Q: The target is major sperm protein from Trichinella.

Target sequence: MKPWGMDGTFNVNLVCGILFARTVVVMAESEIPGAHDVLLQPGLRVSFNAPFTTRQQTMMRLHNKSEKPIMWVVKSNLGKKITINPCSGVLEPNSAVNIHLVLFPFNYSKGPEERLTIETAVILPLMEKKFDQDFLQICEILNRIPISIHYNF

Starting minibinder: SEEREEAAKRILITRFRYLVLQQKKAGVPLREFLKQFAREKEYLSFLPEDIAREVARRIQEIADREELSDDELMERAERVLIEGMEEAQRRARQ

Folding the sequences together gives this model.
Amino acid sequence: MKPWGMDGTFNVNLVCGILFARTVVVMAESEIPGAHDVLLQPGLRVSFNAPFTTRQQTMMRLHNKSEKPIMWVVKSNLGKKITINPCSGVLEPNSAVNIHLVLFPFNYSKGPEERLTIETAVILPLMEKKFDQDFLQICEILNRIPISIHYNF
Amino acid sequence: SEEREEAAKRILITRFRYLVLQQKKAGVPLREFLKQFAREKEYLSFLPEDIAREVARRIQEIADREELSDDELMERAERVLIEGMEEAQRRARQ
Repeated sequence: MKPWGMDGTFNVNLVCGILFARTVVVMAESEIPGAHDVLLQPGLRVSFNAPFTTRQQTMMRLHNKSEKPIMWVVKSNLGKKITINPCSGVLEPNSAVNIHLVLFPFNYSKGPEERLTIETAVILPLMEKKFDQDFLQICEILNRIPISIHYNF
Repeated sequence: SEEREEAAKRILITRFRYLVLQQKKAGVPLREFLKQFAREKEYLSFLPEDIAREVARRIQEIADREELSDDELMERAERVLIEGMEEAQRRARQ
């Protein structure tokens, strides 16, 4: 198979066609895609301690317990009060990532429920292993993991 | 099985959407890509040749309809792909 044309130019449609057709065949012959296990440690609640006059750090650990690579993102309704690092990425099969949270000083007031949400999706074979929000939407979100924020006084 | 056939159709559409997104990011308009998709035989090489030819013909016809929006182009192209896959699946059960 020649991926370049007769005049030496790259034949993009020939290569794309081969990859598309092969991917369809390979996936039709493999196991039916299903729900993929992810695990968040230590749990579905993140706690911070009063007083809120200095920054505080904590960590979550996200495990990909499946045999397929996934992409993931952490979404937040806390605005600038918190940084999340990393906030998105890819997890190889059976791997994990530590997600660091930094809560900045703020004036506490009672308000709407604060939470984080982790969204995950399977990266299909021959897709680029890279986080991209548009690609996440194409892959259908498999898990939405709500995480509550708790303040200890 | 019915579950495998439904999964295969979902896979086809997911891969097609991925391809369209890649083309869009590379600056190729959907209408132009659909014409290329219909023209390059390798895209449909997973289908029996006669079914692939009919799918390509229908996608070319869709791409030639200048009044269709990108959303309409995409919806119709996906439907054609699904119907082609369903015909291939019916033929395989005989």

A: Every structure and binding effect discussed here is a computational prediction, not a measurement.

Q: The first trial is Y43->E. The binder's loop residue Y43 hydrogen-bonds to target N13 and lies against C16, G17 and F20. What happens to binding?

A: Binding probably deteriorates. The variant cannot be placed reliably on the target, so its contacts are unknown. A charged glutamate is plausibly a poor replacement for a ring covering a largely nonpolar patch. The starting design remains the parent.

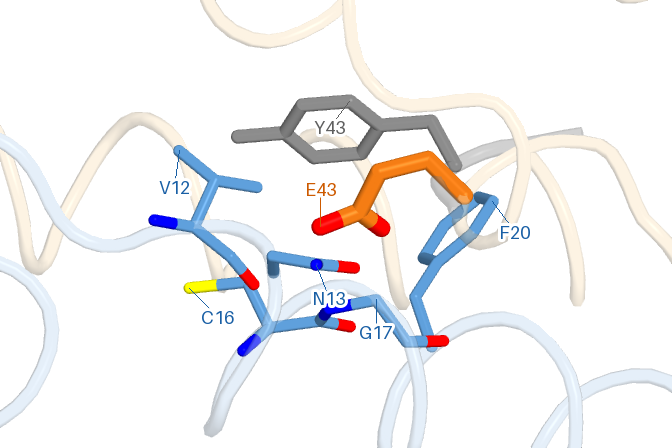
Y43->E beside target N13, C16, G17 and F20, with the old side chain gray, the new one orange and target residues blue. In every panel, a dashed line is a polar contact in that particular model; only those that persist from model to model count as bonds in the text.

Q: In the same loop, E42 rests against target L14, G17 and I18. Briefly, what is the expected effect of E42->D?

A: It is expected to diminish binding, so E42 stays. No dependable bound arrangement emerges. Aspartate keeps the charge but is a carbon shorter, which suggests that reach matters here.

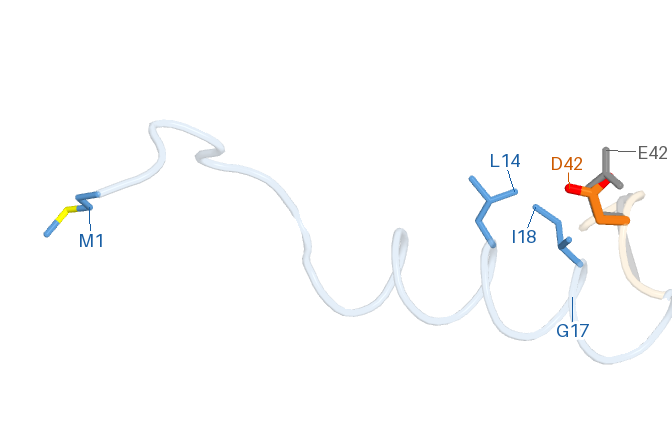
E42->D beside target L14, G17 and I18.

Q: Y18, in the binder's first helix, touches target M127 and F135 and hydrogen-bonds to the E128 backbone. Would skipping Y18->V mean missing a better binder?

A: No, predicted binding declines, and the parent stands. Valine still meets M127 and F135, but the hydrogen bond disappears, as does the contact between binder F46 and target F20. Tyrosine's length and hydroxyl are probably useful.

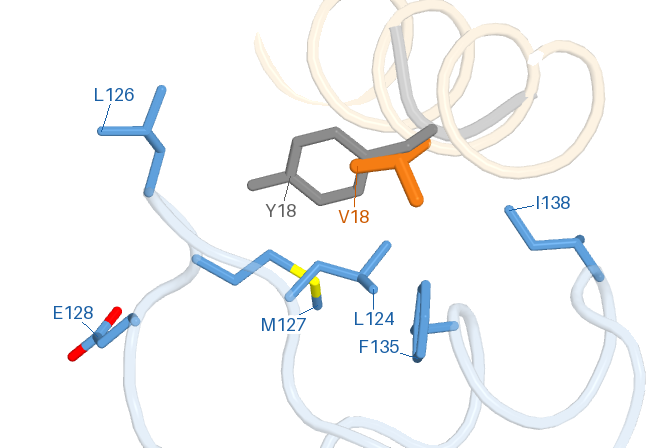
Y18->V beside target M127, E128 and F135.

Q: The binder's loop residue S45 only grazes target A21. Judge S45->L: does binding drop?

A: Yes, it is predicted to drop, so serine stays. The modelled complex is too uncertain for its contacts to explain why.

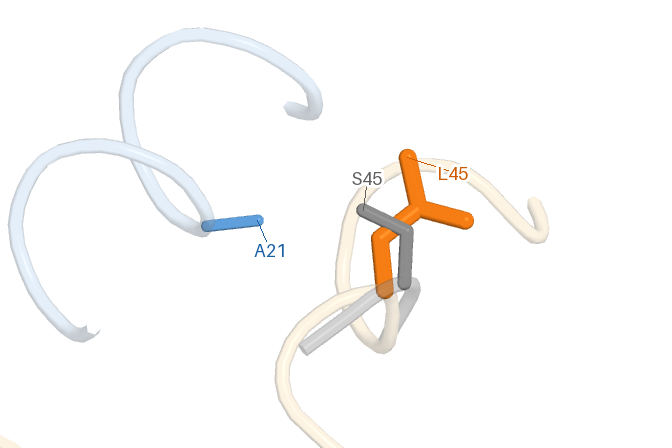
S45->L beside target A21.

Q: R10, in the binder's first helix, has only marginal contact with target E140. Does R10->K leave binding unchanged?

A: No, computed binding rises sharply, and this variant becomes the parent. Lysine settles against target E140 and I141. Binder R17 also reaches E140, while target D132 gains a hydrogen bond from binder Y18 and loses its salt bridge to binder K25. Lysine keeps the positive charge, so its slimmer tip may simply fit better.

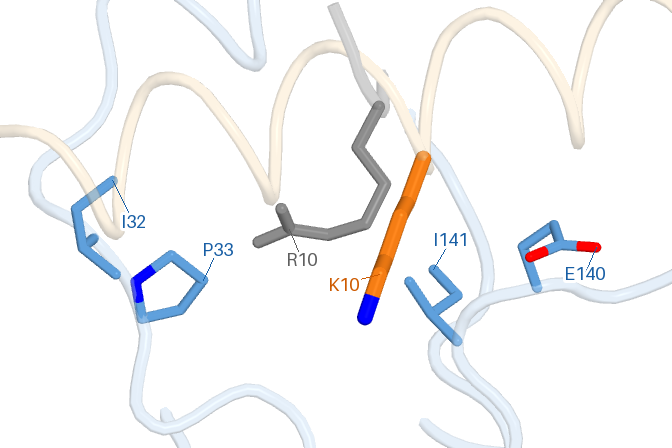
R10->K beside target E140 and I141.

Q: Binder Y43 still hydrogen-bonds to target N13 and covers C16, G17 and F20. What happens when the new parent carries Y43->R?

A: Binding probably deteriorates a great deal, so Y43 stays. Arginine retains only the G17 contact. Binder I11 picks up target P33, but binder K10 loses I141 and binder Y18 loses its hydrogen bond to D132. With either charge faring poorly, this patch seems to prefer a neutral aromatic ring.

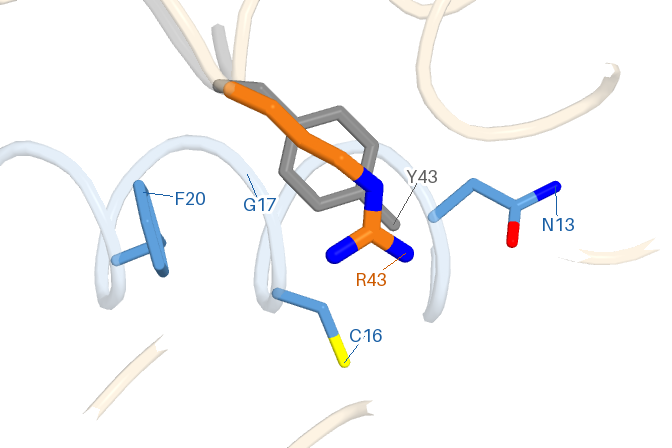
Y43->R beside target N13, C16, G17 and F20.

Q: R4, early in the binder's first helix, brushes target A28 and S30. In short, what should R4->Y do?

A: It is expected to diminish binding greatly and is not kept. Tyrosine lies against target A28 and E29 and hydrogen-bonds to the backbone of A28, E29 and S30. These added contacts do not explain the loss.

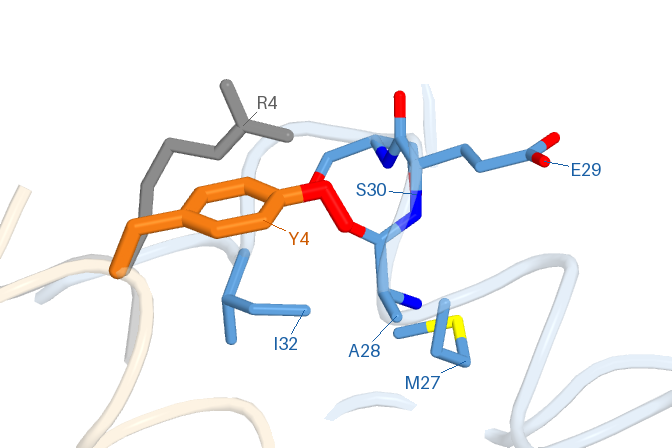
R4->Y beside target A28, E29 and S30.

Q: T14, in the same helix, touches target F135 and C139 and hydrogen-bonds to the E140 backbone. Would leaving out T14->S mean missing a better binder?

A: Yes, it is predicted to bind far better and becomes the parent, with K10 retained. Serine preserves those interactions. Binder A7 now meets target I32, and target I141 contacts binder I11 instead of K10. Removing threonine's methyl may let the helix seat better while keeping a hydroxyl.

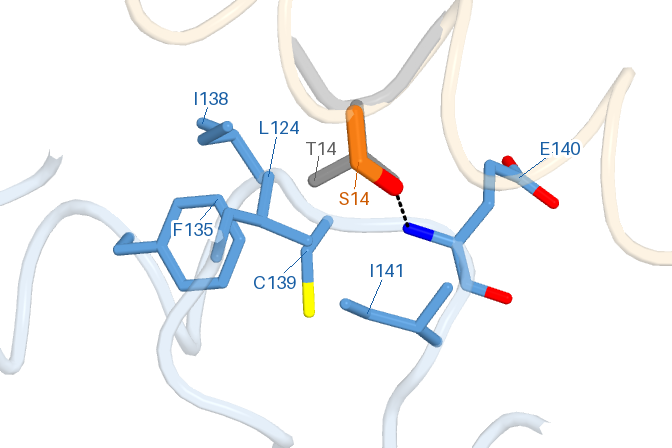
T14->S beside target F135, C139, E140 and I141.

Q: Next along the helix, R15 lies against target F20, T23 and L124. Judge R15->M: does binding fall?

A: No, modelled binding holds steady, and the parent is unchanged. Methionine keeps those neighbors and adds target V24 and L126. Binder S14 gains target I141, while binder Y18 trades D132 for L126. Gains and losses may cancel.

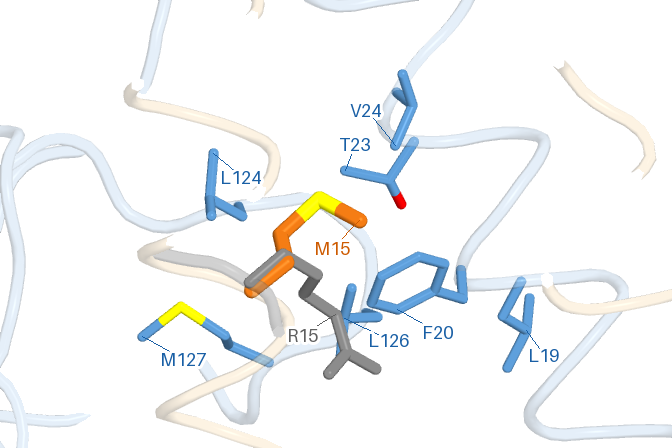
R15->M beside target F20, T23, V24, L124 and L126.

Q: Does R15->A, replacing that same arginine against target F20, T23 and L124, leave binding unchanged?

A: No, predicted binding goes up, and A15 joins K10 and S14 in the parent. Alanine touches target F20 and L126. Binder S14 and Y18 change partners as they do with methionine, and binder L19 also reaches L126. A small side chain may leave room for its neighbors to close around that leucine.

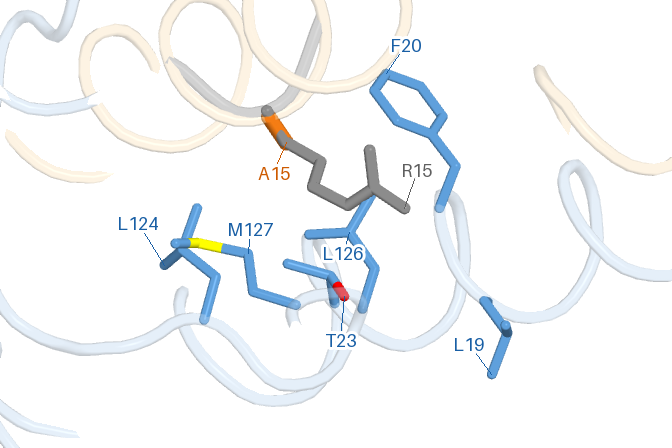
R15->A beside target F20, T23, L124 and L126.

Q: Farther along the helix, L21 contacts target D134. What happens to binding with L21->H?

A: It probably stays level, so leucine remains. Histidine hydrogen-bonds to D134, but binder K25 loses its salt bridge to that residue, apparently an even exchange.

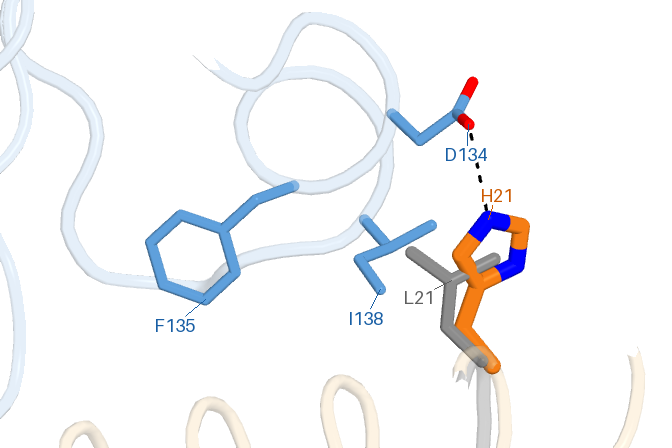
L21->H beside target D134, F135 and I138.

Q: Binder A15 now sits against target F20 and L126. What is the expected effect of A15->S?

A: Essentially none is expected, and alanine stays. Serine keeps both contacts, though binder A7 loses target I32. This fits the idea that small size is what counts here.

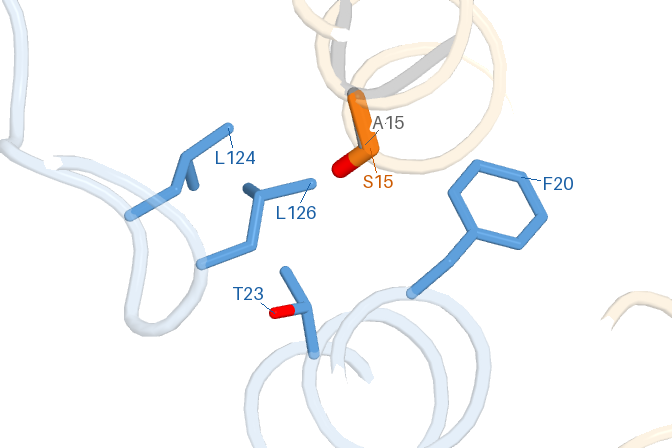
A15->S beside target F20 and L126.

Q: The binder's loop residue E40 leans on target N13 and L14. Would passing over E40->R mean missing a better binder?

A: No, it is predicted to bind about the same and is not adopted. Arginine only skims target N11 and N13, suggesting that neither glutamate's charge nor its contacts matter much.

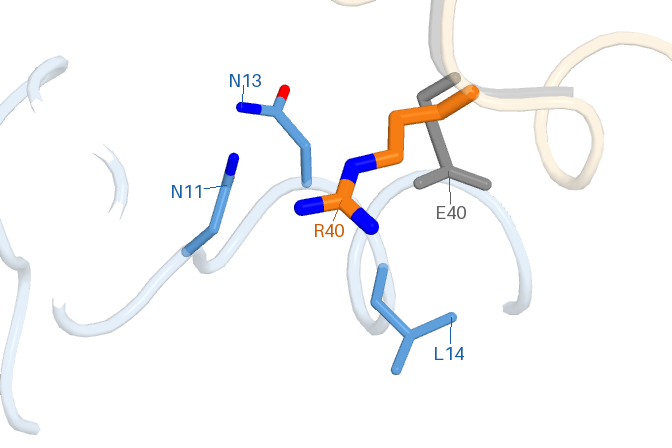
E40->R beside target N11, N13 and L14.

Q: Q36, in the binder's second helix, touches target N13. Judge Q36->E: does binding drop?

A: No, computed binding holds steady, and the parent stands. Glutamate still touches N13, probably because its shape resembles glutamine's.

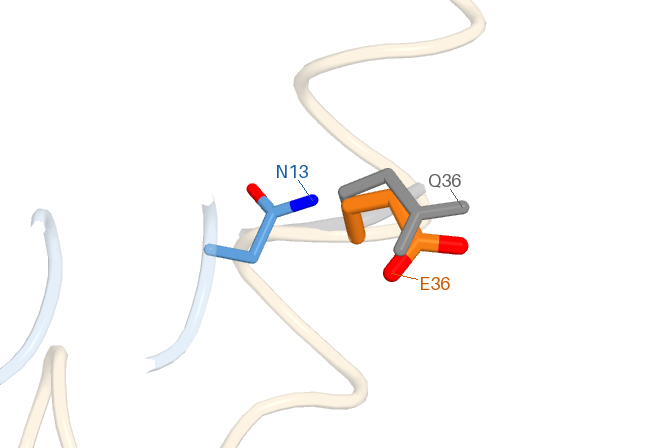
Q36->E beside target N13.

Q: Does Q36->S, shortening that same side chain next to target N13, leave binding unchanged?

A: Yes, predicted binding is about the same, so glutamine stays. Serine hardly reaches N13, and binder A7 loses target I32. Both contacts appear dispensable.

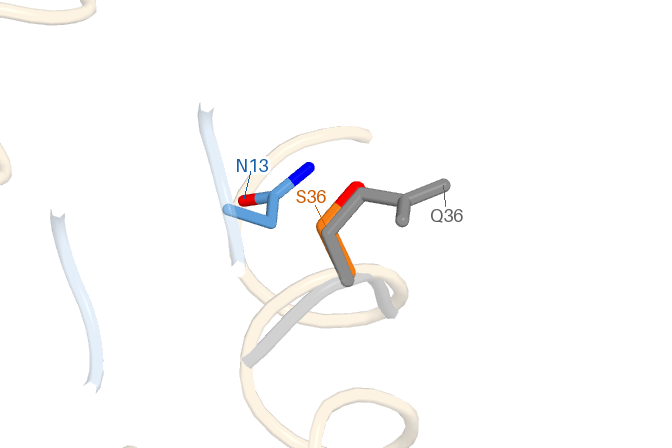
Q36->S beside target N13.

Q: Back at binder E40, against target N13 and L14, what happens with E40->W?

A: Binding probably stays level, and the substitution is not kept. Tryptophan covers target N11, N13 and L14, and binder Q36 gains a hydrogen bond to N13, while binder A7 loses target I32. Extra bulk seems to add little here.

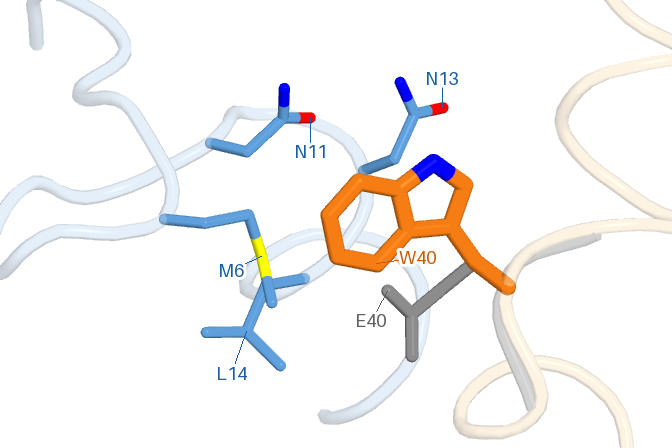
E40->W beside target N11, N13 and L14.

Q: Which design is best overall?

A: The one carrying R10->K, T14->S and R15->A. It is predicted to bind far better than the start, and its interface is modelled with confidence.

Final sequence: SEEREEAAKKILISAFRYLVLQQKKAGVPLREFLKQFAREKEYLSFLPEDIAREVARRIQEIADREELSDDELMERAERVLIEGMEEAQRRARQ

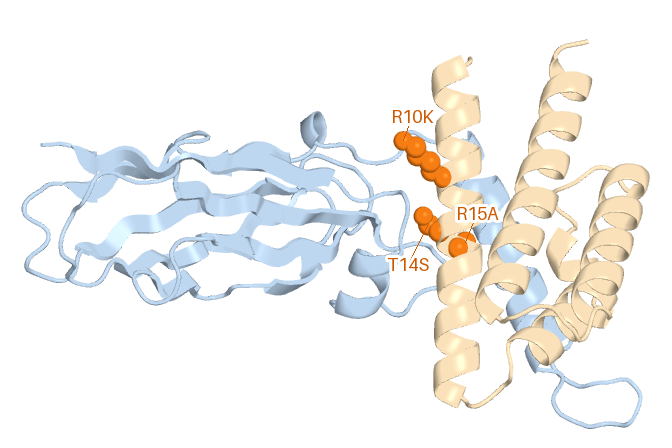
The final complex, with the target pale blue, the binder pale orange and the side chains changed by R10->K, T14->S and R15->A as orange spheres.

Q: What does this target want from a binder?

A: Along the binder's first helix, the predictions favor lysine at 10 beside target E140, serine at 14 against the E140 backbone, and a small residue, alanine or serine, at 15 facing target F20 and L126. They favor keeping binder Y18 against target L126, M127 and F135. In the loop, they favor Y43 spanning target N13, C16, G17 and F20, and the full length of E42 beside target L14 and I18. Binder L12, F16, L19, F37 and F46 form a nonpolar surround for target F20, though no trial changes them.

Binder positions 21, 36 and 40 tolerate the substitutions tried, without predicted gain. The predictions disfavor a charged residue at 43, shortening at 18 or 42, tyrosine at 4 and leucine at 45. Here they reward selective trimming on the first helix, while added contacts alone are no assurance of improvement.